A surface that sets hydrophobic side chains among acidic ones poses a double problem: a binder has to cover the greasy parts without cutting charged groups off from water or a bonding partner. The target here, an ASCH domain-containing protein from Actinomycetes, presents such a surface to a 64-residue minibinder. All structures and binding outcomes below are computed rather than measured.

Target sequence: MRAACSHARRSYDRHMTTTPEPDLPPVEFAFPGPLRDQLVAAIASGEKTSTSSLLIQYDADDEELPVVGSRGSVIDSDGRPVLVVETTYVEVARLADVPLAHAVDEGEGFTTVAEWRAGHEGFWGSAEVLAELPDGFALDDDTEIVLERFRVVDGRA

Starting binder: MDPLEPLPGVATTLEEYLIELFRVRREAGLVDMSAEEIRAAVEQQKRQLEAYAAEKRARRHGRR

Co-folded model of the target and the binder:
Amino acid sequence: MRAACSHARRSYDRHMTTTPEPDLPPVEFAFPGPLRDQLVAAIASGEKTSTSSLLIQYDADDEELPVVGSRGSVIDSDGRPVLVVETTYVEVARLADVPLAHAVDEGEGFTTVAEWRAGHEGFWGSAEVLAELPDGFALDDDTEIVLERFRVVDGRA
Amino acid sequence: MDPLEPLPGVATTLEEYLIELFRVRREAGLVDMSAEEIRAAVEQQKRQLEAYAAEKRARRHGRR
């Protein structure tokens, strides 16, 4: 889990090289419970269209960055796929350079970059998250953040 | 000081971060949760994250 509150975790580390894939890889926002329910609802309503991850976490997990055009099935707290999302934008940016629009579009209720940053530093700087990162990792203005945007795809039948 | 009240702009533990997240969302009108419900949700997420991190650490050391 790259973040508890707003970020996607791809459940597969097996890469899909075959196309088309009839089942989309699962995308999990937070762990099951009230937080996931709220994030899934925010995605469904269009309030949440962005998410942030630490770049170093991708290397630590031996995972590839998200690719524009890729799709995933958003999983609810009962483990059921309920939405399809498609990645529409990926950028690696410095923590100090995260734009207000990205922070607001995470759908977490923060209205300033300062609020967004304080919250994310609390999460990424927690003992639980730091334990999965290389020793000596520290958050600062130059920390690289993967900024991802996505849209809900109208393709469920 | 209410133990549920986070310090603005300073989150130093996972619990403090998660409490602040729910509190901000409640103040923004995005959720209707009591303080007790927020505490329970925070504790659930914390336990799940701890278990996940421990499981990933075990996989990393147990590879090969």

Mutations are always in the binder, and each design is compared with the parent, the best design up to that point.

Would T12F/V31P/Q48M/A53V be a step backward for this binder? Its Thr12 has no steady partner, while Val31, also in a loop, touches target Gln38. In helix 2, binder Gln48 meets target Phe31 and hydrogen-bonds to the Pro32 backbone, and binder Ala53 touches target Glu132.

Yes, predicted binding worsens greatly, and no reliable bound structure emerges. Losing the hydrogen bond or constraining the loop with proline could contribute, but the four mutations cannot be separated.

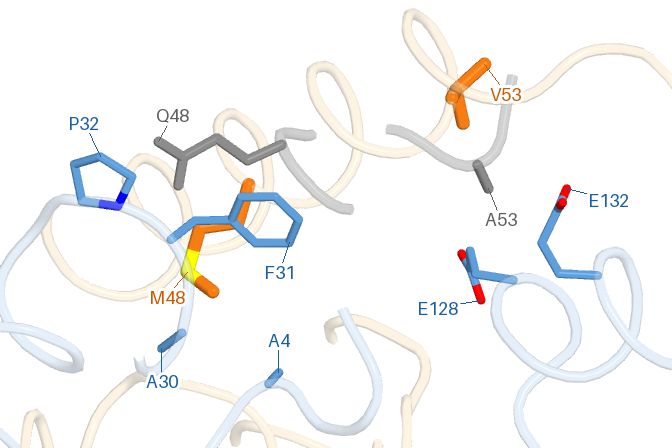
A53V and Q48M on the parent's pose near target Phe31, Pro32 and Glu132, with old side chains gray, new ones orange and target residues blue. Here and below, any dashes link polar atoms that lie close in one sampled model; some don't hold up in repeat predictions, and the text doesn't count them.

Should we expect Y17Q to leave binding intact, or change it? Tyr17, in binder helix 1, lies against target Gly119 and Phe123.

Change it, for the worse, according to the prediction. The binder's placement becomes uncertain. Glutamine probably cannot cover this stretch of target helix as a broad aromatic ring does.

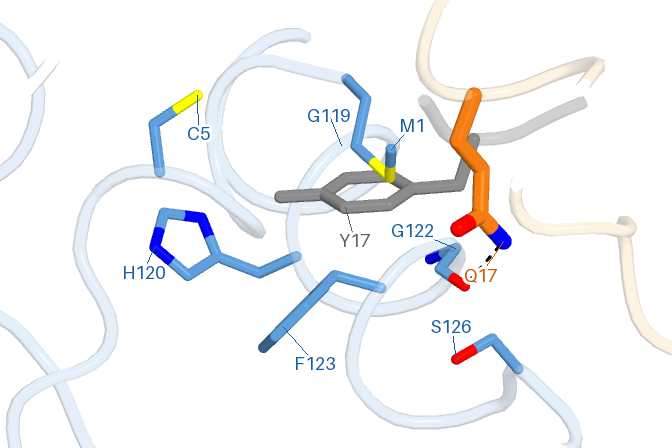
Y17Q near target Gly119, Gly122 and Phe123.

What is the expected affinity change for L49F? Leu49, in binder helix 2, contacts target Phe31, Glu128 and Val129.

A large increase, and this design becomes the parent. Phe49 keeps those partners and reaches target Glu132, suggesting that the ring fills the space better. The binder also shifts: its Thr12 and Leu14 gain backbone hydrogen bonds to target Ala127 and Glu128, while some helix 1 packing is lost.

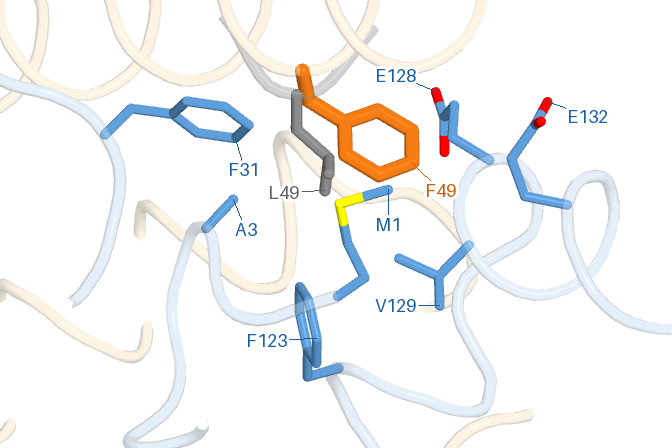
L49F among target Phe31, Glu128, Val129 and Glu132.

Does F22V make this binder stickier? Its Phe22, in helix 1, rests on target Leu35.

No, it is predicted to be far less sticky. Val22 touches target Gln38 instead, the binder moves, and the hydrogen bonds to target Ala127 and Glu128 disappear. Valine seems too short to hold the helix in position against the target's leucine.

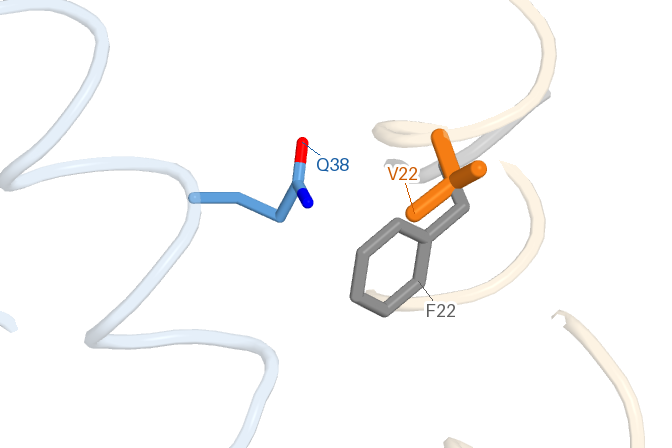
F22V beside target Gln38, with the parent laid onto the new pose.

Is Q45D/Q48G/K56R/H61R worth making? All four positions are in binder helix 2. Gln45 and Gln48 touch target Phe31, the latter also bonding to the target's Pro32 backbone. Binder Lys56 forms a salt bridge with target Asp61, and binder His61 has no steady contact.

Probably, yes. A gain in binding is predicted, and all four carry forward. In a shifted pose, Asp45 touches target Phe31, Pro34 and Leu35 and hydrogen-bonds to the Leu35 backbone. Binder Gly48 makes little contact, Arg56 keeps the salt bridge, and Arg61 remains unengaged. Target Leu35 lies at the start of a helix, where free backbone NH groups suit a carboxylate. That may explain the gain, though no mutation is isolated.

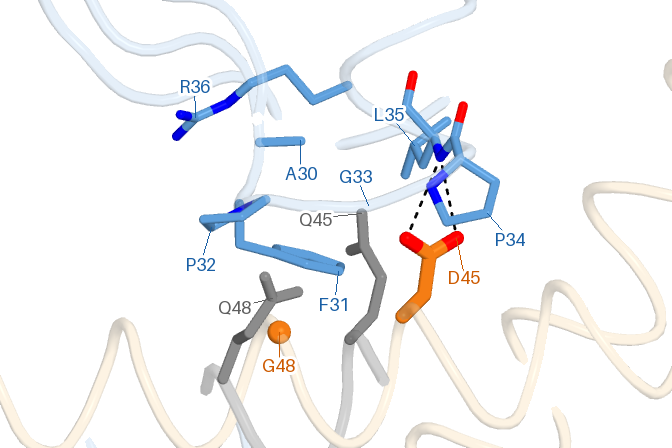
Q45D and Q48G near target Phe31, Pro32, Pro34 and Leu35.

Would L14A be a step backward? Leu14, in binder helix 1, sits against target Phe123 and Glu128, and its backbone hydrogen-bonds to the latter.

Yes, modelled binding worsens sharply. Ala14 retains the hydrogen bond but loses the packing, and the salt bridge from binder Arg25 to target Glu108 also goes. Leucine's hydrophobic bulk appears to supply something the backbone bond alone cannot.

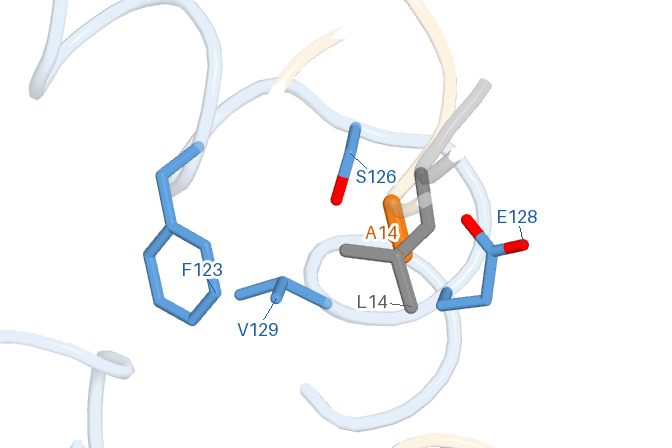
L14A near target Phe123, Glu128 and Val129.

Should we expect T13W/V31R/D45V/R59D to preserve binding, or change it? The binder's loop residue Thr13 only grazes target residues 126 to 128, its Val31 touches target Gln38, and its Asp45 bonds to the target's Leu35 backbone. Its Arg59 has no steady partner.

Change it, with a steep predicted decline and no dependable pose. Valine's side chain cannot accept aspartate's hydrogen bond, which is one possible cause among the four changes.

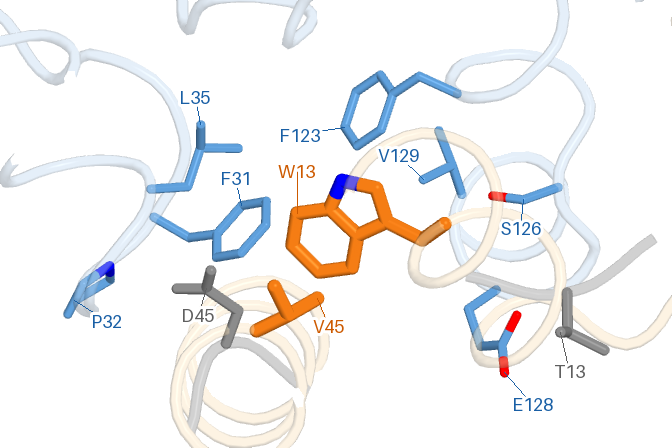
D45V and T13W on the parent's pose, near target Leu35, Ser126 and Glu128.

What affinity change is expected for Q44E? Gln44, in binder helix 2, leans on target Pro34.

None to speak of, so the parent stays. Glu44 touches the same proline. The two side chains are similar in shape, and this contact seems indifferent to the added charge.

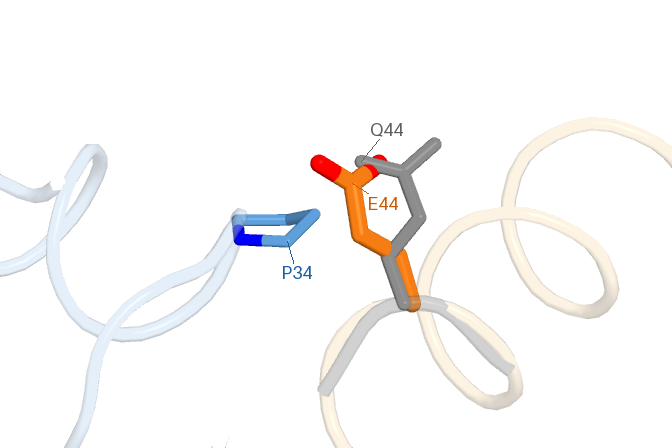
Q44E beside target Pro34.

Does A11T make the binder stickier? Ala11, in the loop before its helix 1, touches target Gly122.

No, it is modelled as about equally sticky and is not kept. Thr11 gains a hydrogen bond to the target's Gly122 backbone, but this may merely replace bonds that both groups would otherwise make with water.

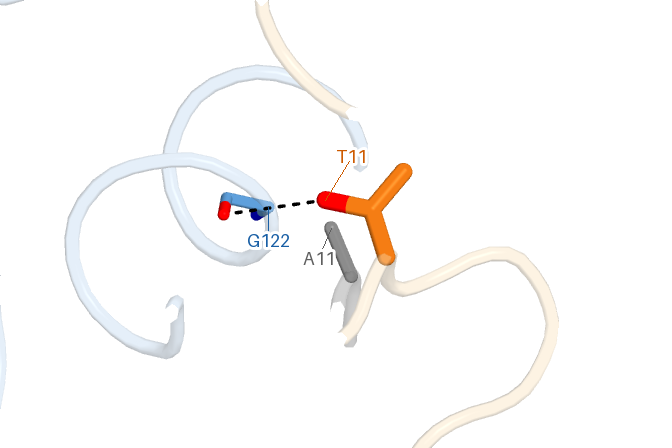
A11T beside target Gly122.

Consider V10L/L14M/D45L/R59A: is it worth it? Binder Val10 and Arg59 lack steady contacts. Its Leu14 lies against target Phe123 and Glu128, and its Asp45 bonds to the backbone of target Leu35.

Probably not; binding is predicted to fall a long way. No trustworthy pose is available to explain why. The mutations at 14 and 45 are the natural suspects, since both alter established contacts.

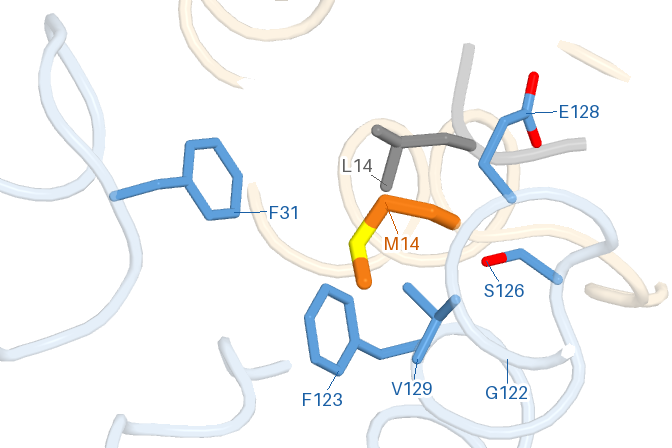
L14M on the parent's pose, near target Phe123, Glu128 and Val129.

Would F49L set this binder back? Its Phe49 contacts target Phe31, Glu128, Val129 and Glu132.

Yes, computed binding worsens. Leu49 keeps the first two partners but lets go of the others. This agrees with the earlier comparison and suggests that the ring's reach still matters after the changes to helix 2.

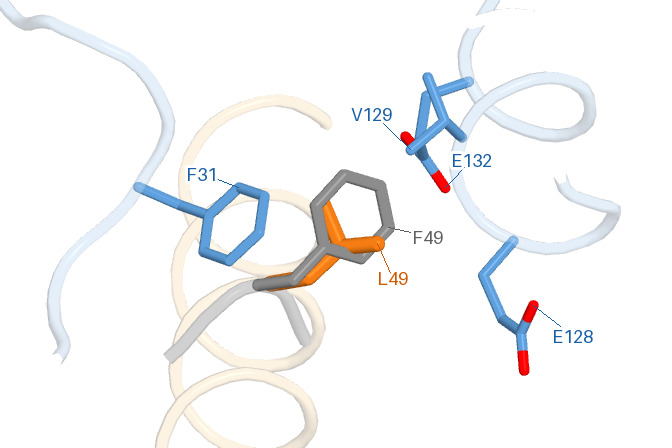
F49L among target Phe31, Glu128, Val129 and Glu132.

Should L21K/A28G/D45V/F49L leave binding intact, or change it? In helix 1, binder Leu21 touches target Leu35 and binder Ala28 brushes target Gly109. The binder's Asp45 and Phe49 both meet target Phe31, alongside their other partners.

Change it, and much for the worse in the prediction, with no well-defined complex. F49L is already unfavorable alone, and D45V removes a hydrogen-bond acceptor. The effects of the helix 1 mutations cannot be read from this mixture.

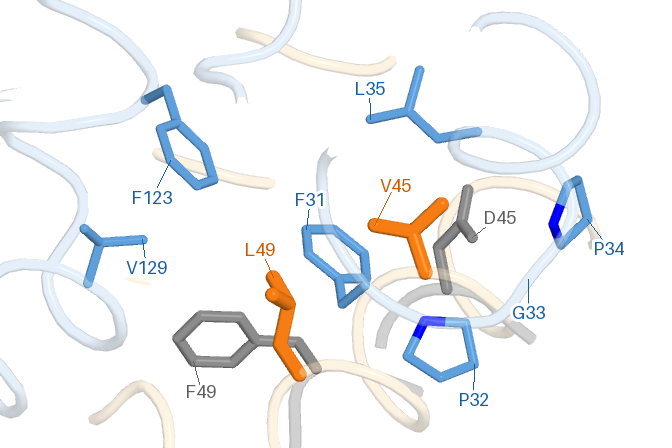
D45V and F49L on the parent's pose, near target Phe31, Leu35 and Val129.

What is the expected affinity change for L21Q? Binder Leu21 makes a hydrophobic contact with target Leu35.

An increase, making this the new parent. Gln21 trades that contact for a hydrogen bond to target Glu108. Elsewhere, binder Val10 and Leu30 pick up target Glu121 and Glu47, respectively. With a carboxylate within reach, an amide that donates a hydrogen bond plausibly fits better than a hydrocarbon.

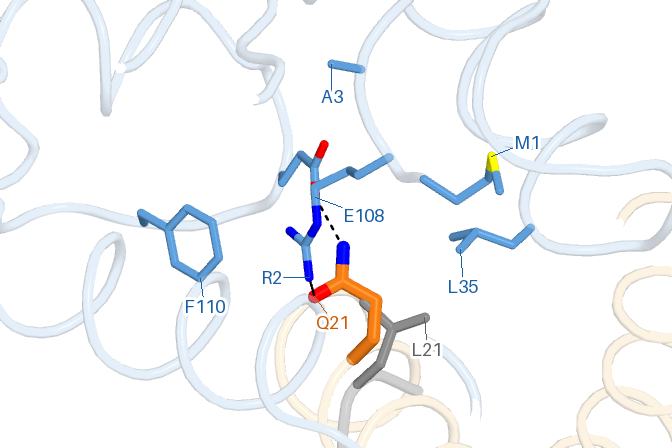
L21Q near target Leu35, Glu108 and Phe110.

Does T13L/V24Q/D45N/F49Y make the binder stickier? Its Thr13 skims target residues 126 to 128, and its Val24, in helix 1, touches target Gly109 and Phe110. Its Asp45 bonds to the target's Leu35 backbone, while its Phe49 contacts target Phe31, Glu128, Val129 and Glu132.

No, it is predicted to be much less sticky, and its placement is unreliable. Even similar-looking residues differ: asparagine lacks aspartate's charge, and tyrosine adds a hydroxyl that needs room and a partner. Either could matter, as could the other two mutations.

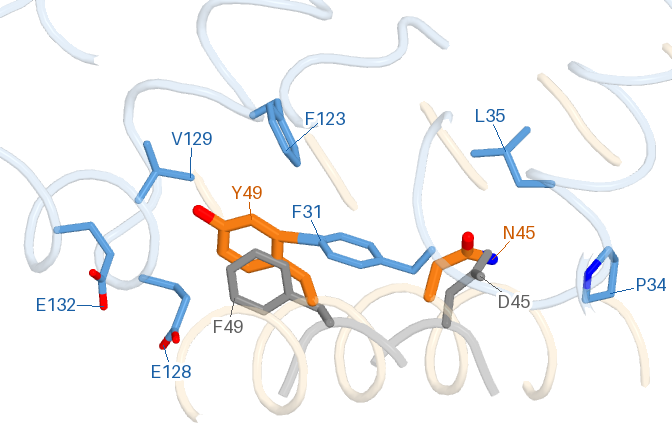
D45N and F49Y near target Phe31, Leu35, Val129 and Glu132.

Is D45R worth making? Binder Asp45 nestles against target Phe31, Gly33, Pro34 and Leu35, hydrogen-bonding to that leucine's backbone.

Probably not; a large fall in binding is predicted, with no credible pose. Here position 45 is tested alone. Arginine is long, positive and a hydrogen-bond donor, all likely mismatches for the NH groups at the start of a helix, although size and charge are not tested separately.

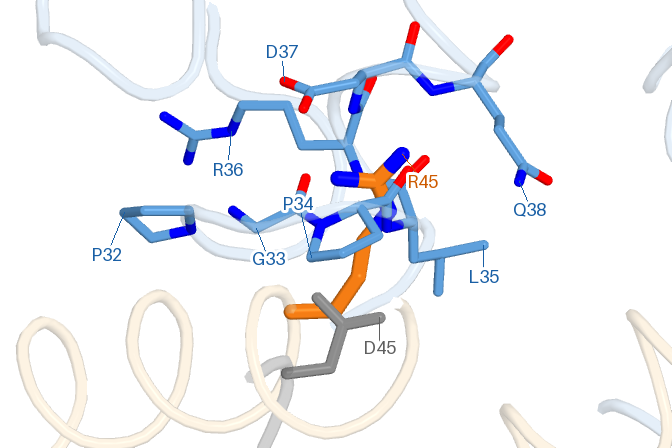
D45R on the parent's pose, near target Gly33, Pro34, Leu35 and Arg36.

Would F22M be a step backward? Binder Phe22 now spans target Pro34, Leu35 and Gln38.

Yes, predicted binding weakens. Of these partners Met22 keeps only Gln38, and binder Arg25 loses its hydrogen bond to the target's Gly107 backbone. As with valine, being hydrophobic appears insufficient without a ring's broad face.

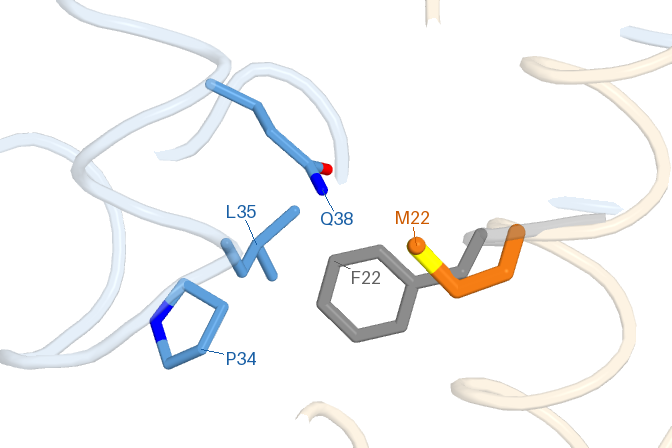
F22M beside target Pro34, Leu35 and Gln38.

Should we expect F22Y to leave binding intact, or change it? It adds a hydroxyl to the same binder ring, which lies on target Pro34, Leu35 and Gln38.

Leave it roughly intact, by the prediction, so the parent stays. Tyr22 still touches target Leu35 and Gln38 and adds a hydrogen bond to the Leu35 backbone, but contacts with target Gly33 and Pro34 are lost. The ring probably preserves the main packing while these gains and losses cancel.

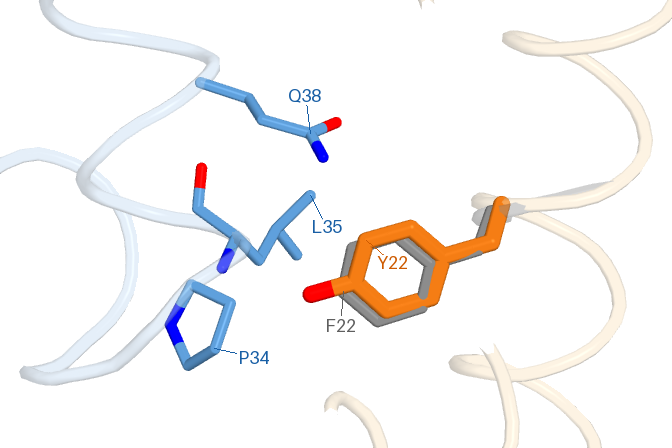
F22Y beside target Pro34, Leu35 and Gln38.

The best design of the series carries L21Q/Q45D/Q48G/L49F/K56R/H61R and is predicted to bind far better than the starting binder, with a confidently modelled interface.

Its sequence: MDPLEPLPGVATTLEEYLIEQFRVRREAGLVDMSAEEIRAAVEQDKRGFEAYAAERRARRRGRR

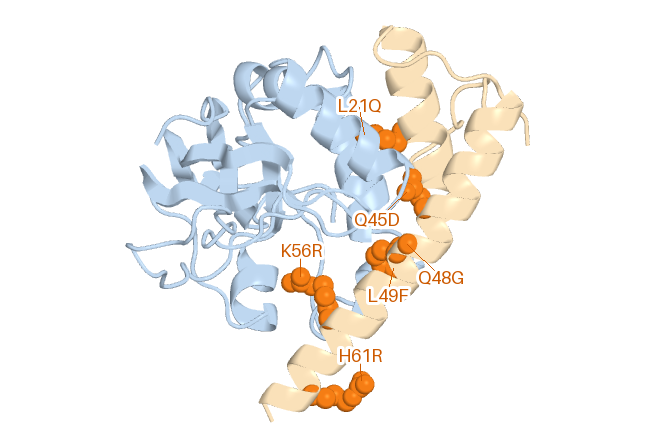
The whole final complex, with the target pale blue, the binder pale orange and side chains that differ from the start as orange spheres.

The predictions favor a binder with substantial hydrophobic side chains at four positions: leucine at 14 and tyrosine at 17 against target Phe123, phenylalanine or tyrosine at 22 against target Leu35, and phenylalanine at 49 against target Phe31 and Val129. Beside these, they favor specific polar partners: glutamine at 21 for target Glu108, and aspartate at 45 for the backbone of target Leu35, though the case for aspartate rests largely on combined mutations. Binder Arg56, Arg57 and Arg60 form modelled salt bridges with the acidic target residues Asp61, Glu63 and Glu132, but their individual worth is untested.

Binder positions 11 and 44 tolerate the modest changes tried, and an extra hydrogen bond does not by itself promise better predicted binding. The things to avoid are shrinking the binder's Leu14, giving up its aromatic rings at 17, 22 or 49, and placing arginine, or probably a hydrophobic residue, at 45.